Q: The target is a bacterial bacteriocin-protection protein: MQIGETLFVTTREEFRKWLEKNHQTKKEIWLIQYKKATKKPSVKFHDAVEEAMCFGWTESIGFKGLDAERYVTRYTPRKAKSKWSEKNKERARKLIAEGKMTPAGRASLPNGVK

The starting antibody Fv, numbered sequentially along each of its heavy (HC) and light (LC) chains, is: VH: QVQLQESGPGLVKPSETLSLTCTVSGFSVSKYGGHWVRQAPGKGLEWLGVIFMGGVTVYNTPFTSRLTISVDTSKNQFSLKLSSVTAADTAVYYCARAFYQALDHWGQGTLVTVSS VL: EIVLTQSPDFQSVTPKEKVTITCRASQSVSENLHWYQQKPDQSPKLLIKHASILESGIPSRFSGSGSGTDFTLTINSLEAEDAATYYCQQSPLLRTTFGQGTKLEIK

Here is the predicted structure of the unmutated complex.
Amino acid sequence: MQIGETLFVTTREEFRKWLEKNHQTKKEIWLIQYKKATKKPSVKFHDAVEEAMCFGWTESIGFKGLDAERYVTRYTPRKAKSKWSEKNKERARKLIAEGKMTPAGRASLPNGVK
Amino acid sequence: QVQLQESGPGLVKPSETLSLTCTVSGFSVSKYGGHWVRQAPGKGLEWLGVIFMGGVTVYNTPFTSRLTISVDTSKNQFSLKLSSVTAADTAVYYCARAFYQALDHWGQGTLVTVSS
Amino acid sequence: EIVLTQSPDFQSVTPKEKVTITCRASQSVSENLHWYQQKPDQSPKLLIKHASILESGIPSRFSGSGSGTDFTLTINSLEAEDAATYYCQQSPLLRTTFGQGTKLEIK
């Protein structure tokens, strides 16, 4: 398996800035993350999922281990007919309530989430 | 002890494929990243690519269409193929192991000359 | 792509001097920056890993510092055997890069 374009950022705010700039024009990004055991600065897995959701993106390959320290998560635009878990619906409602959901994220929401 | 050794032809004709093998001992190639780095005569180090756990590869952008890195875990080897070579691909080729991302062990290097 | 720019490209130095080499990254690499020494006709050798951790077997006159975008390799009391080319390398991006190198020559 060959990895495409990569991103290394250590905060969810930095990942959000990448999404703001790129979510309409890019087809994927591979986020480089450190394993918890390393204690190195890294975007937490669930925080990255939330930021991607705000822009209508989703993880398509999660927790792909590379070596002793790192894994990657592939993010792509969410497909129009994708199924939503109840956990993800609650996550979306939380992000709406926090004012973090963008128009692109709202457009990707399933019926009954508002 | 960790050791790496490059092997393969030292002369390759233009337009053909450069093929090298790195034989490793003292660690499992399936568990650590295996890197290829080259150095043209009188020039600096140029990273070519890496193979990680599970056969995951990453290539330096200029090489994505010409480069293949593979692993043979049964022989504890990883390999380099660079297609469509030109004189610009003449260099010393190194294989190296990554340990916590640092390249802590290097092979001795092998000169590959691309010439008619 | 992360570009690493070293300074200086070349420096002629006297034994026992303190020598400082810098590496600047085009974007933050946190502490994921490593230093290598390469003597003529030899393979590169790891000196400093993760900005400041001295590799086993490397003399204590070598040290490294920095984080983010600005990094420094320091050689306290240079010895004649330290004549070599020095490279920095970033690792947090999977497409790792090397700096262009800094050649030290003993005068």

A: All structures and outcomes here are computed predictions, without experimental confirmation.

Q: In which direction does HC F52I push binding?

A: Downward, in the prediction. This CDR-H2 position still touches target L66, but HC V56 loses that contact, HC T57 loses its backbone hydrogen bond with target I3, and LC L94 leaves target T6. The flat ring may help seat its neighbors, and the parent keeps it.

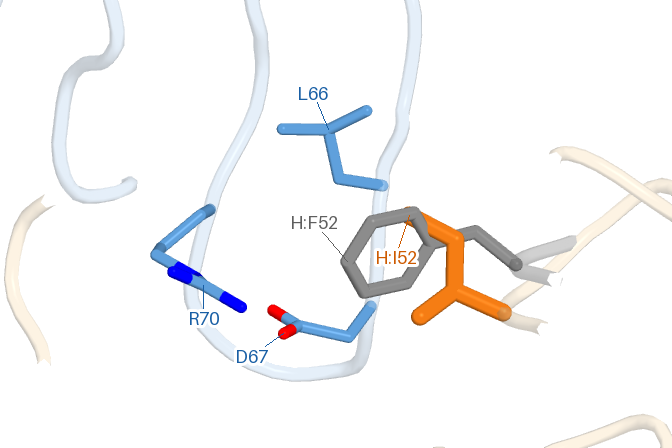
HC F52I beside target L66, D67 and R70, with the old side chain gray, the new one orange and the target blue. The close-ups each come from a single predicted structure, whose polar contacts are dashed; the text follows the consensus of the predictions, so the two can differ.

Q: Tell me what HC F52Y with LC L94Y does to affinity.

A: It lowers predicted affinity sharply. In the parent, both residues meet target L66, and LC L94, in CDR-L3, also contacts target I3, T6 and I32. The variant has no reliable bound structure, so contacts cannot apportion the blame.

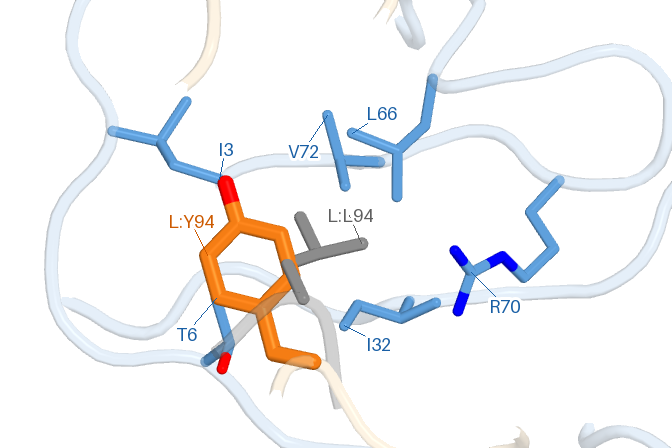
LC L94Y among target I3, T6, I32 and L66.

Q: What consequence does LC L94Y alone have?

A: Predicted binding becomes much weaker, again without a dependable structure. Leucine occupies a largely hydrophobic patch formed by target I3, T6, I32 and L66, where tyrosine is probably too bulky.

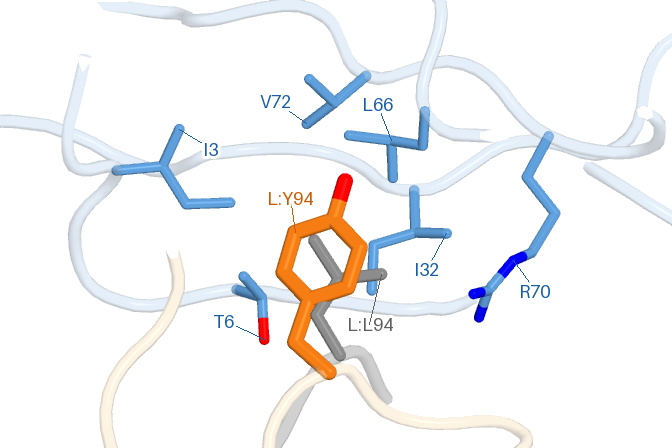
LC L94Y with target I3, I32, L66 and V72.

Q: Which way do LC H50Q and L93V push binding?

A: Nowhere much; the prediction stays about level, and the parent stands. In CDR-L2, glutamine loses histidine's hydrogen bond to target K40. In CDR-L3, leucine's packing against target L7 and F8 gives way to glancing contacts. Neither original interaction appears essential.

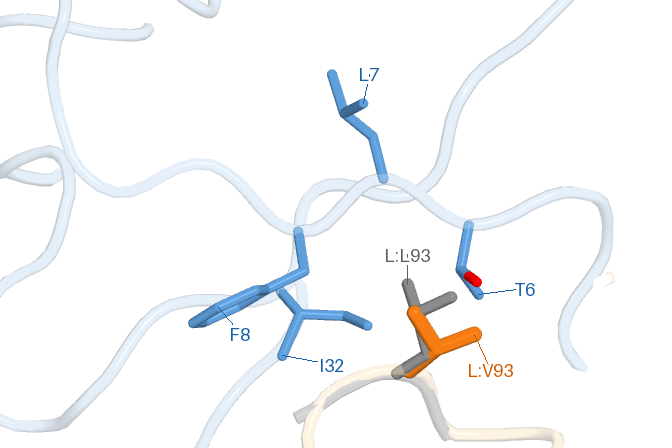
LC L93V near target T6, L7, F8 and I32.

Q: Tell me what HC F52G, V56I and T57S do to affinity.

A: They lower it greatly in the model. The original CDR-H2 residues cover target I3, K64 and L66 and pair with the backbone of target M1 and I3. The variant cannot be placed reliably. Losing the ring is a plausible cause, though not isolated here.

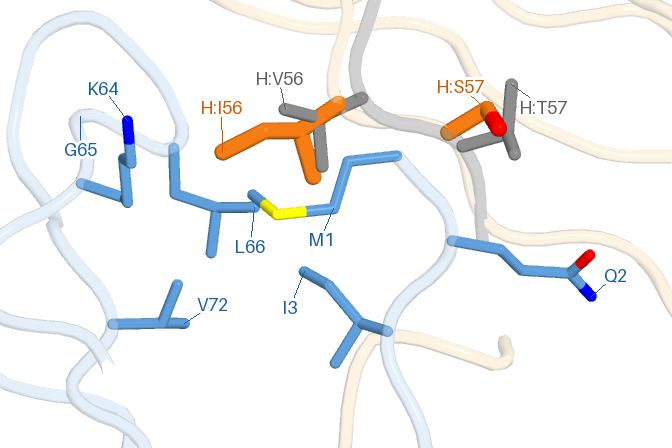
HC V56I and T57S near target M1, I3, K64 and L66.

Q: What follows from HC F52Y alone?

A: Binding is predicted to weaken, and the bound arrangement becomes uncertain. Tyrosine adds only a hydroxyl to the ring lying against target L66, suggesting little tolerance for extra length or polarity.

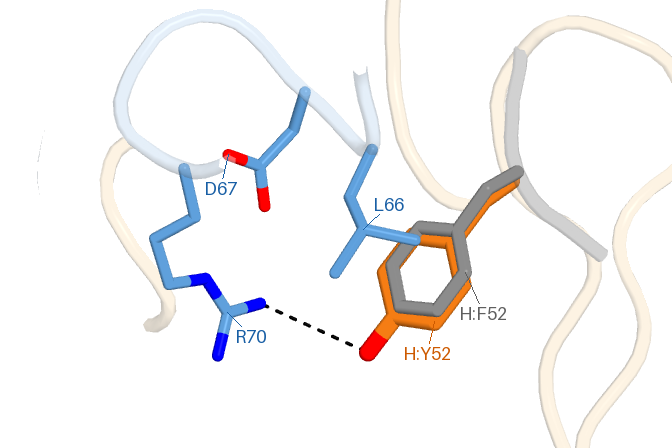
HC F52Y beside target L66, D67 and R70.

Q: In which direction do LC S30G and L94F push binding?

A: Steeply downward, by prediction, with no trustworthy structure. LC S30, in CDR-L1, only grazes target P41 in the parent, whereas LC L94 fills the hydrophobic patch. Given the tyrosine result, an ill-fitting ring is the likelier cause.

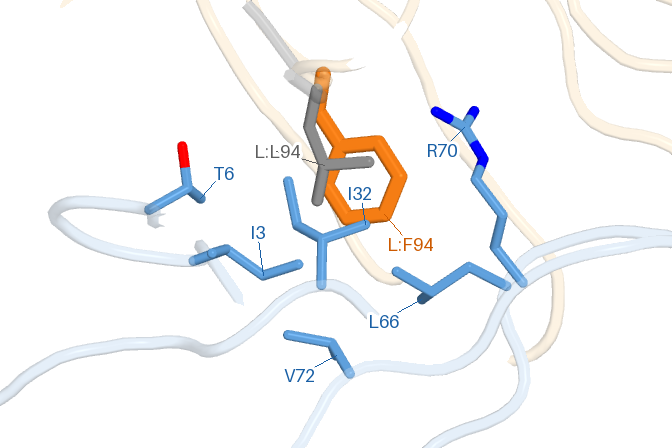
LC L94F among target I3, T6, I32 and L66.

Q: Tell me what HC V56L does to affinity.

A: It raises predicted affinity. Valine touches target I3, K64 and L66; leucine gives up the last but reaches target M1 and W30. Its extra length seems to suit this nonpolar surface, where the target's N-terminus meets its strands. This variant becomes the parent.

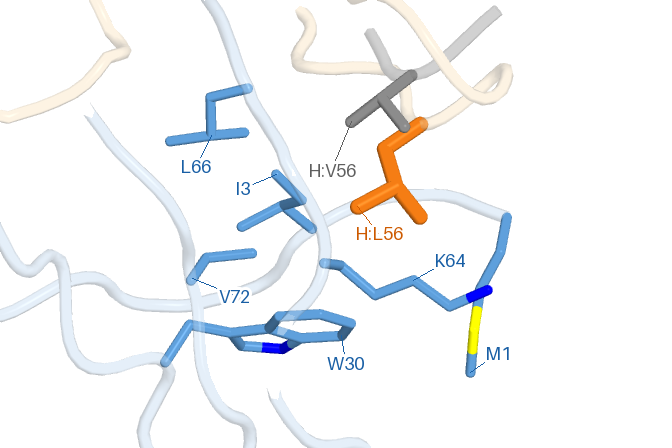
HC V56L with target M1, I3, W30 and K64.

Q: What consequence do HC L56I, LC P92Y and LC L93T have?

A: Modelled binding becomes weaker. Isoleucine returns to valine's contacts, abandoning target M1 and W30. Tyrosine gains target F8, but threonine loses both that residue and a backbone hydrogen bond to target T6, while LC L94 leaves target I3. Any of these losses could contribute.

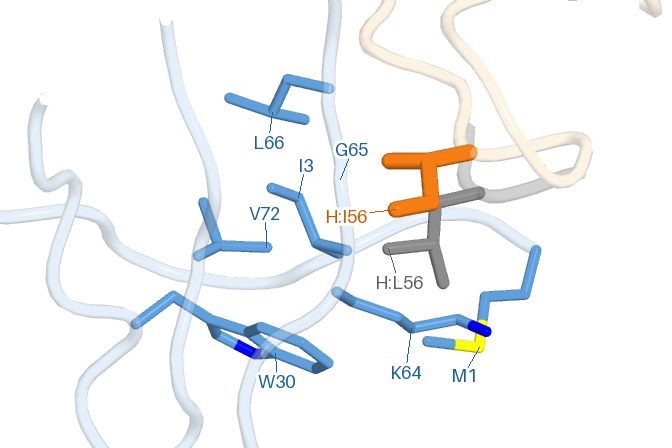
HC L56I near target M1, I3, W30, K64 and L66.

Q: Where do HC G54S and Y100K push binding?

A: Upward, in the prediction, and both enter the parent. Where glycine has no stable contact, serine rests against target K64 and G65 and hydrogen-bonds to the latter's backbone. In CDR-H3, lysine drops tyrosine's contact with target A68 but keeps target E69, whose opposite charge may suit it. Either change could supply the gain.

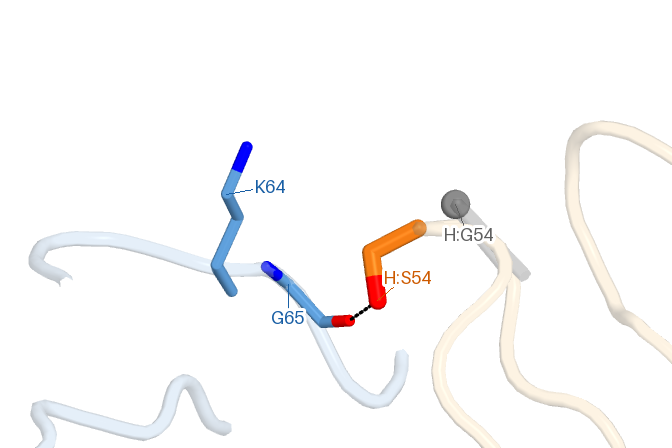
HC G54S beside target K64 and G65.

Q: Tell me what HC G33P, HC M53I and LC S30Y do to affinity.

A: Together they raise computed affinity, and all carry forward. Previously idle positions engage: proline in CDR-H1 meets target D67, while tyrosine lies against target F8 and hydrogen-bonds to its backbone. Isoleucine keeps methionine's contacts along target G65 to D67, and HC I53 and S54 gain backbone pairing with that strand. Stiffer loops may help, but the individual contributions are unresolved.

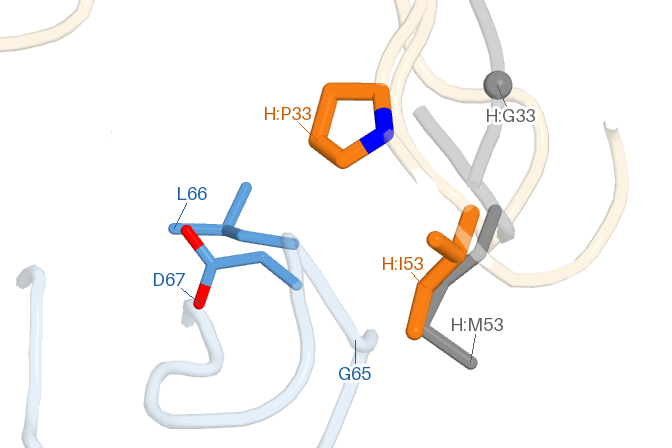
HC M53I and G33P along target G65, L66 and D67.

Q: What consequence does LC L93N have?

A: Expected binding becomes weaker. Leucine contacts target F8 and makes a backbone hydrogen bond to target T6; asparagine merely brushes the latter. LC L94 also loses target I3, and HC S54 loses target K64. With valine tolerated earlier, this position seems to prefer nonpolar side chains.

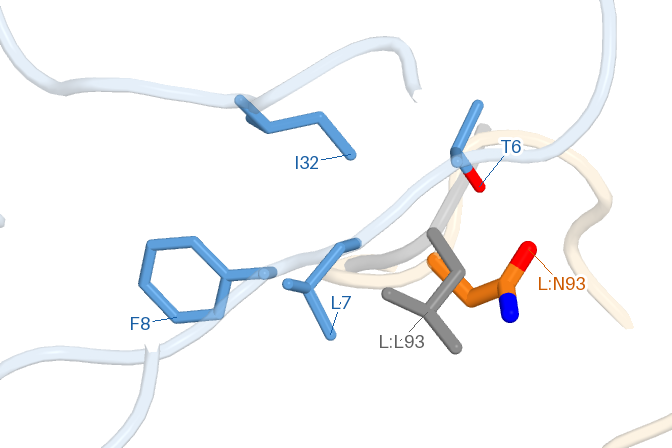
LC L93N near target T6, L7 and F8.

Q: In which direction do HC S54P and L56F push binding?

A: Downward, as modelled. Proline, which lacks both a backbone NH and a hydroxyl, loses serine's hydrogen bonds to target G65. Phenylalanine trades target K64 for L66, and HC I53 loses its packing on target G65 and L66. Disturbed strand pairing may outweigh gains elsewhere, including a hydrogen bond from LC Y30 to target E14.

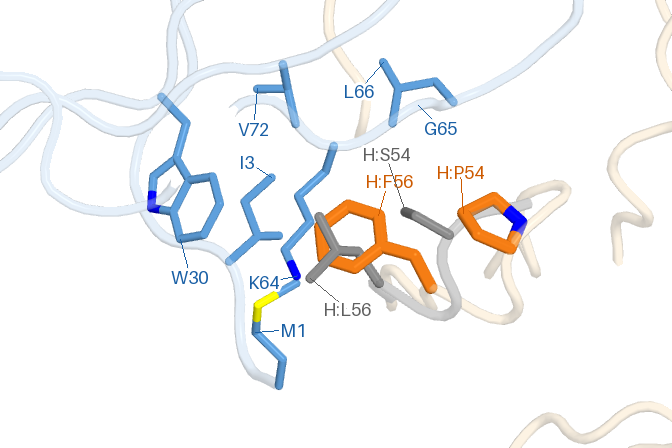
HC L56F and S54P with target M1, I3, G65 and L66.

Q: Tell me what HC P33Q, HC L56D and LC S91A do to affinity.

A: They lower predicted affinity sharply, although glutamine hydrogen-bonds to target D67 and aspartate forms a salt bridge with target K64. Alanine, like serine, only skims target R70. Placing a charge against target M1 and I3 may cost more than it returns. Hydrogen bonds from HC T57 to target M1 and HC Q101 to target Y34 also disappear, so no single cause is established.

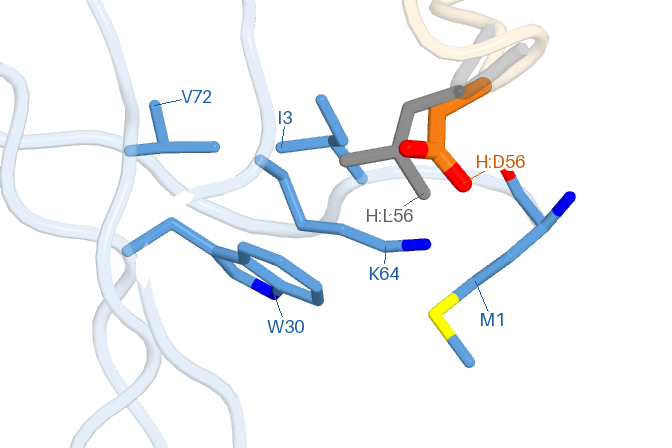
HC L56D among target M1, I3, W30 and K64.

Q: What consequence does LC N32F have?

A: Essentially none for predicted binding, so the parent stays. This CDR-L1 position goes from grazing target Y34 to packing against both it and target F8. The contacts do not explain why that brings no gain.

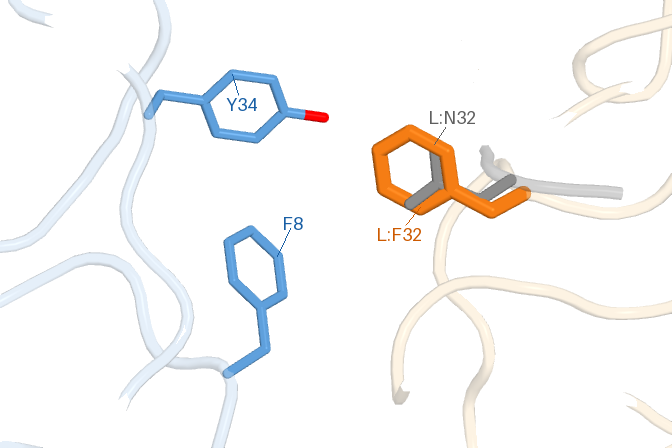
LC N32F beside target F8 and Y34.

Q: Which way does HC S54D push binding?

A: Downward, by prediction. Aspartate keeps the hydrogen bonds to target G65 but loses the packing against target K64, forming no salt bridge in return. A small, neutral side chain seems a better fit.

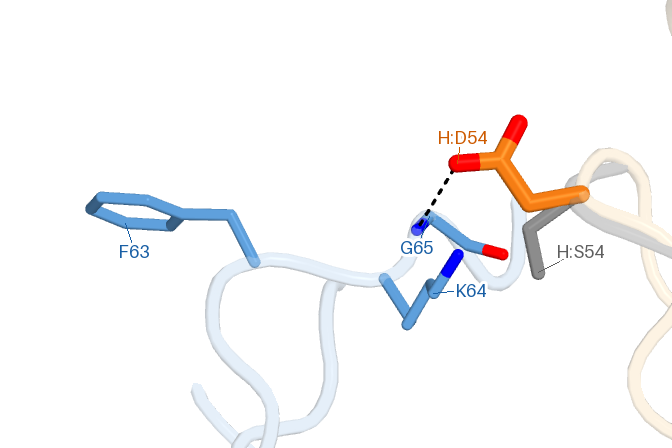
HC S54D beside target F63, K64 and G65.

Q: Which design comes out best overall?

A: The one carrying HC G33P, M53I, G54S, V56L and Y100K with LC S30Y, predicted to bind far better than the start: VH: QVQLQESGPGLVKPSETLSLTCTVSGFSVSKYPGHWVRQAPGKGLEWLGVIFISGLTVYNTPFTSRLTISVDTSKNQFSLKLSSVTAADTAVYYCARAFKQALDHWGQGTLVTVSS VL: EIVLTQSPDFQSVTPKEKVTITCRASQSVYENLHWYQQKPDQSPKLLIKHASILESGIPSRFSGSGSGTDFTLTINSLEAEDAATYYCQQSPLLRTTFGQGTKLEIK

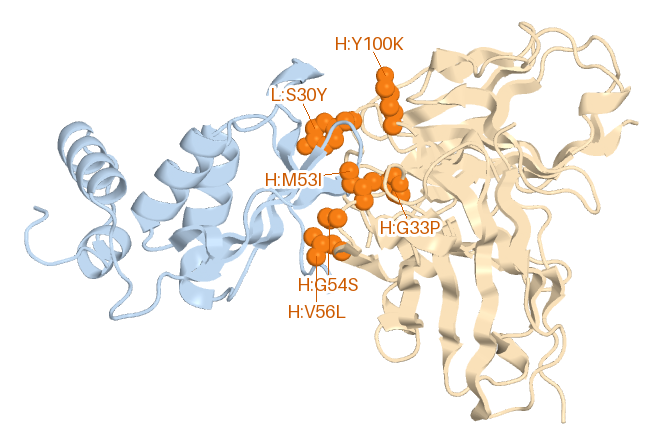
The final complex, with the target pale blue, the binder pale orange and the changed side chains as orange spheres.

Q: What does this target want from a binder?

A: The predictions favor closely fitted hydrophobic side chains around target I3 and L66: phenylalanine at HC 52, and leucine at HC 56 and LC 94. They also favor hydrogen bonds to exposed target backbone, with HC I53 and S54 along target G65 and L66, and HC T57 and LC R95 along the target's N-terminus. LC 93 does best nonpolar. HC P33, HC K100 and LC Y30 complete the interface, though they, like HC I53 and S54, arrive only in combinations.

The predictions argue against aromatic rings at LC 94, isoleucine or tyrosine at HC 52, and aspartate at HC 54. Less directly, they disfavor proline at HC 54 and aspartate at HC 56. An added contact, even a salt bridge, does not ensure stronger predicted binding.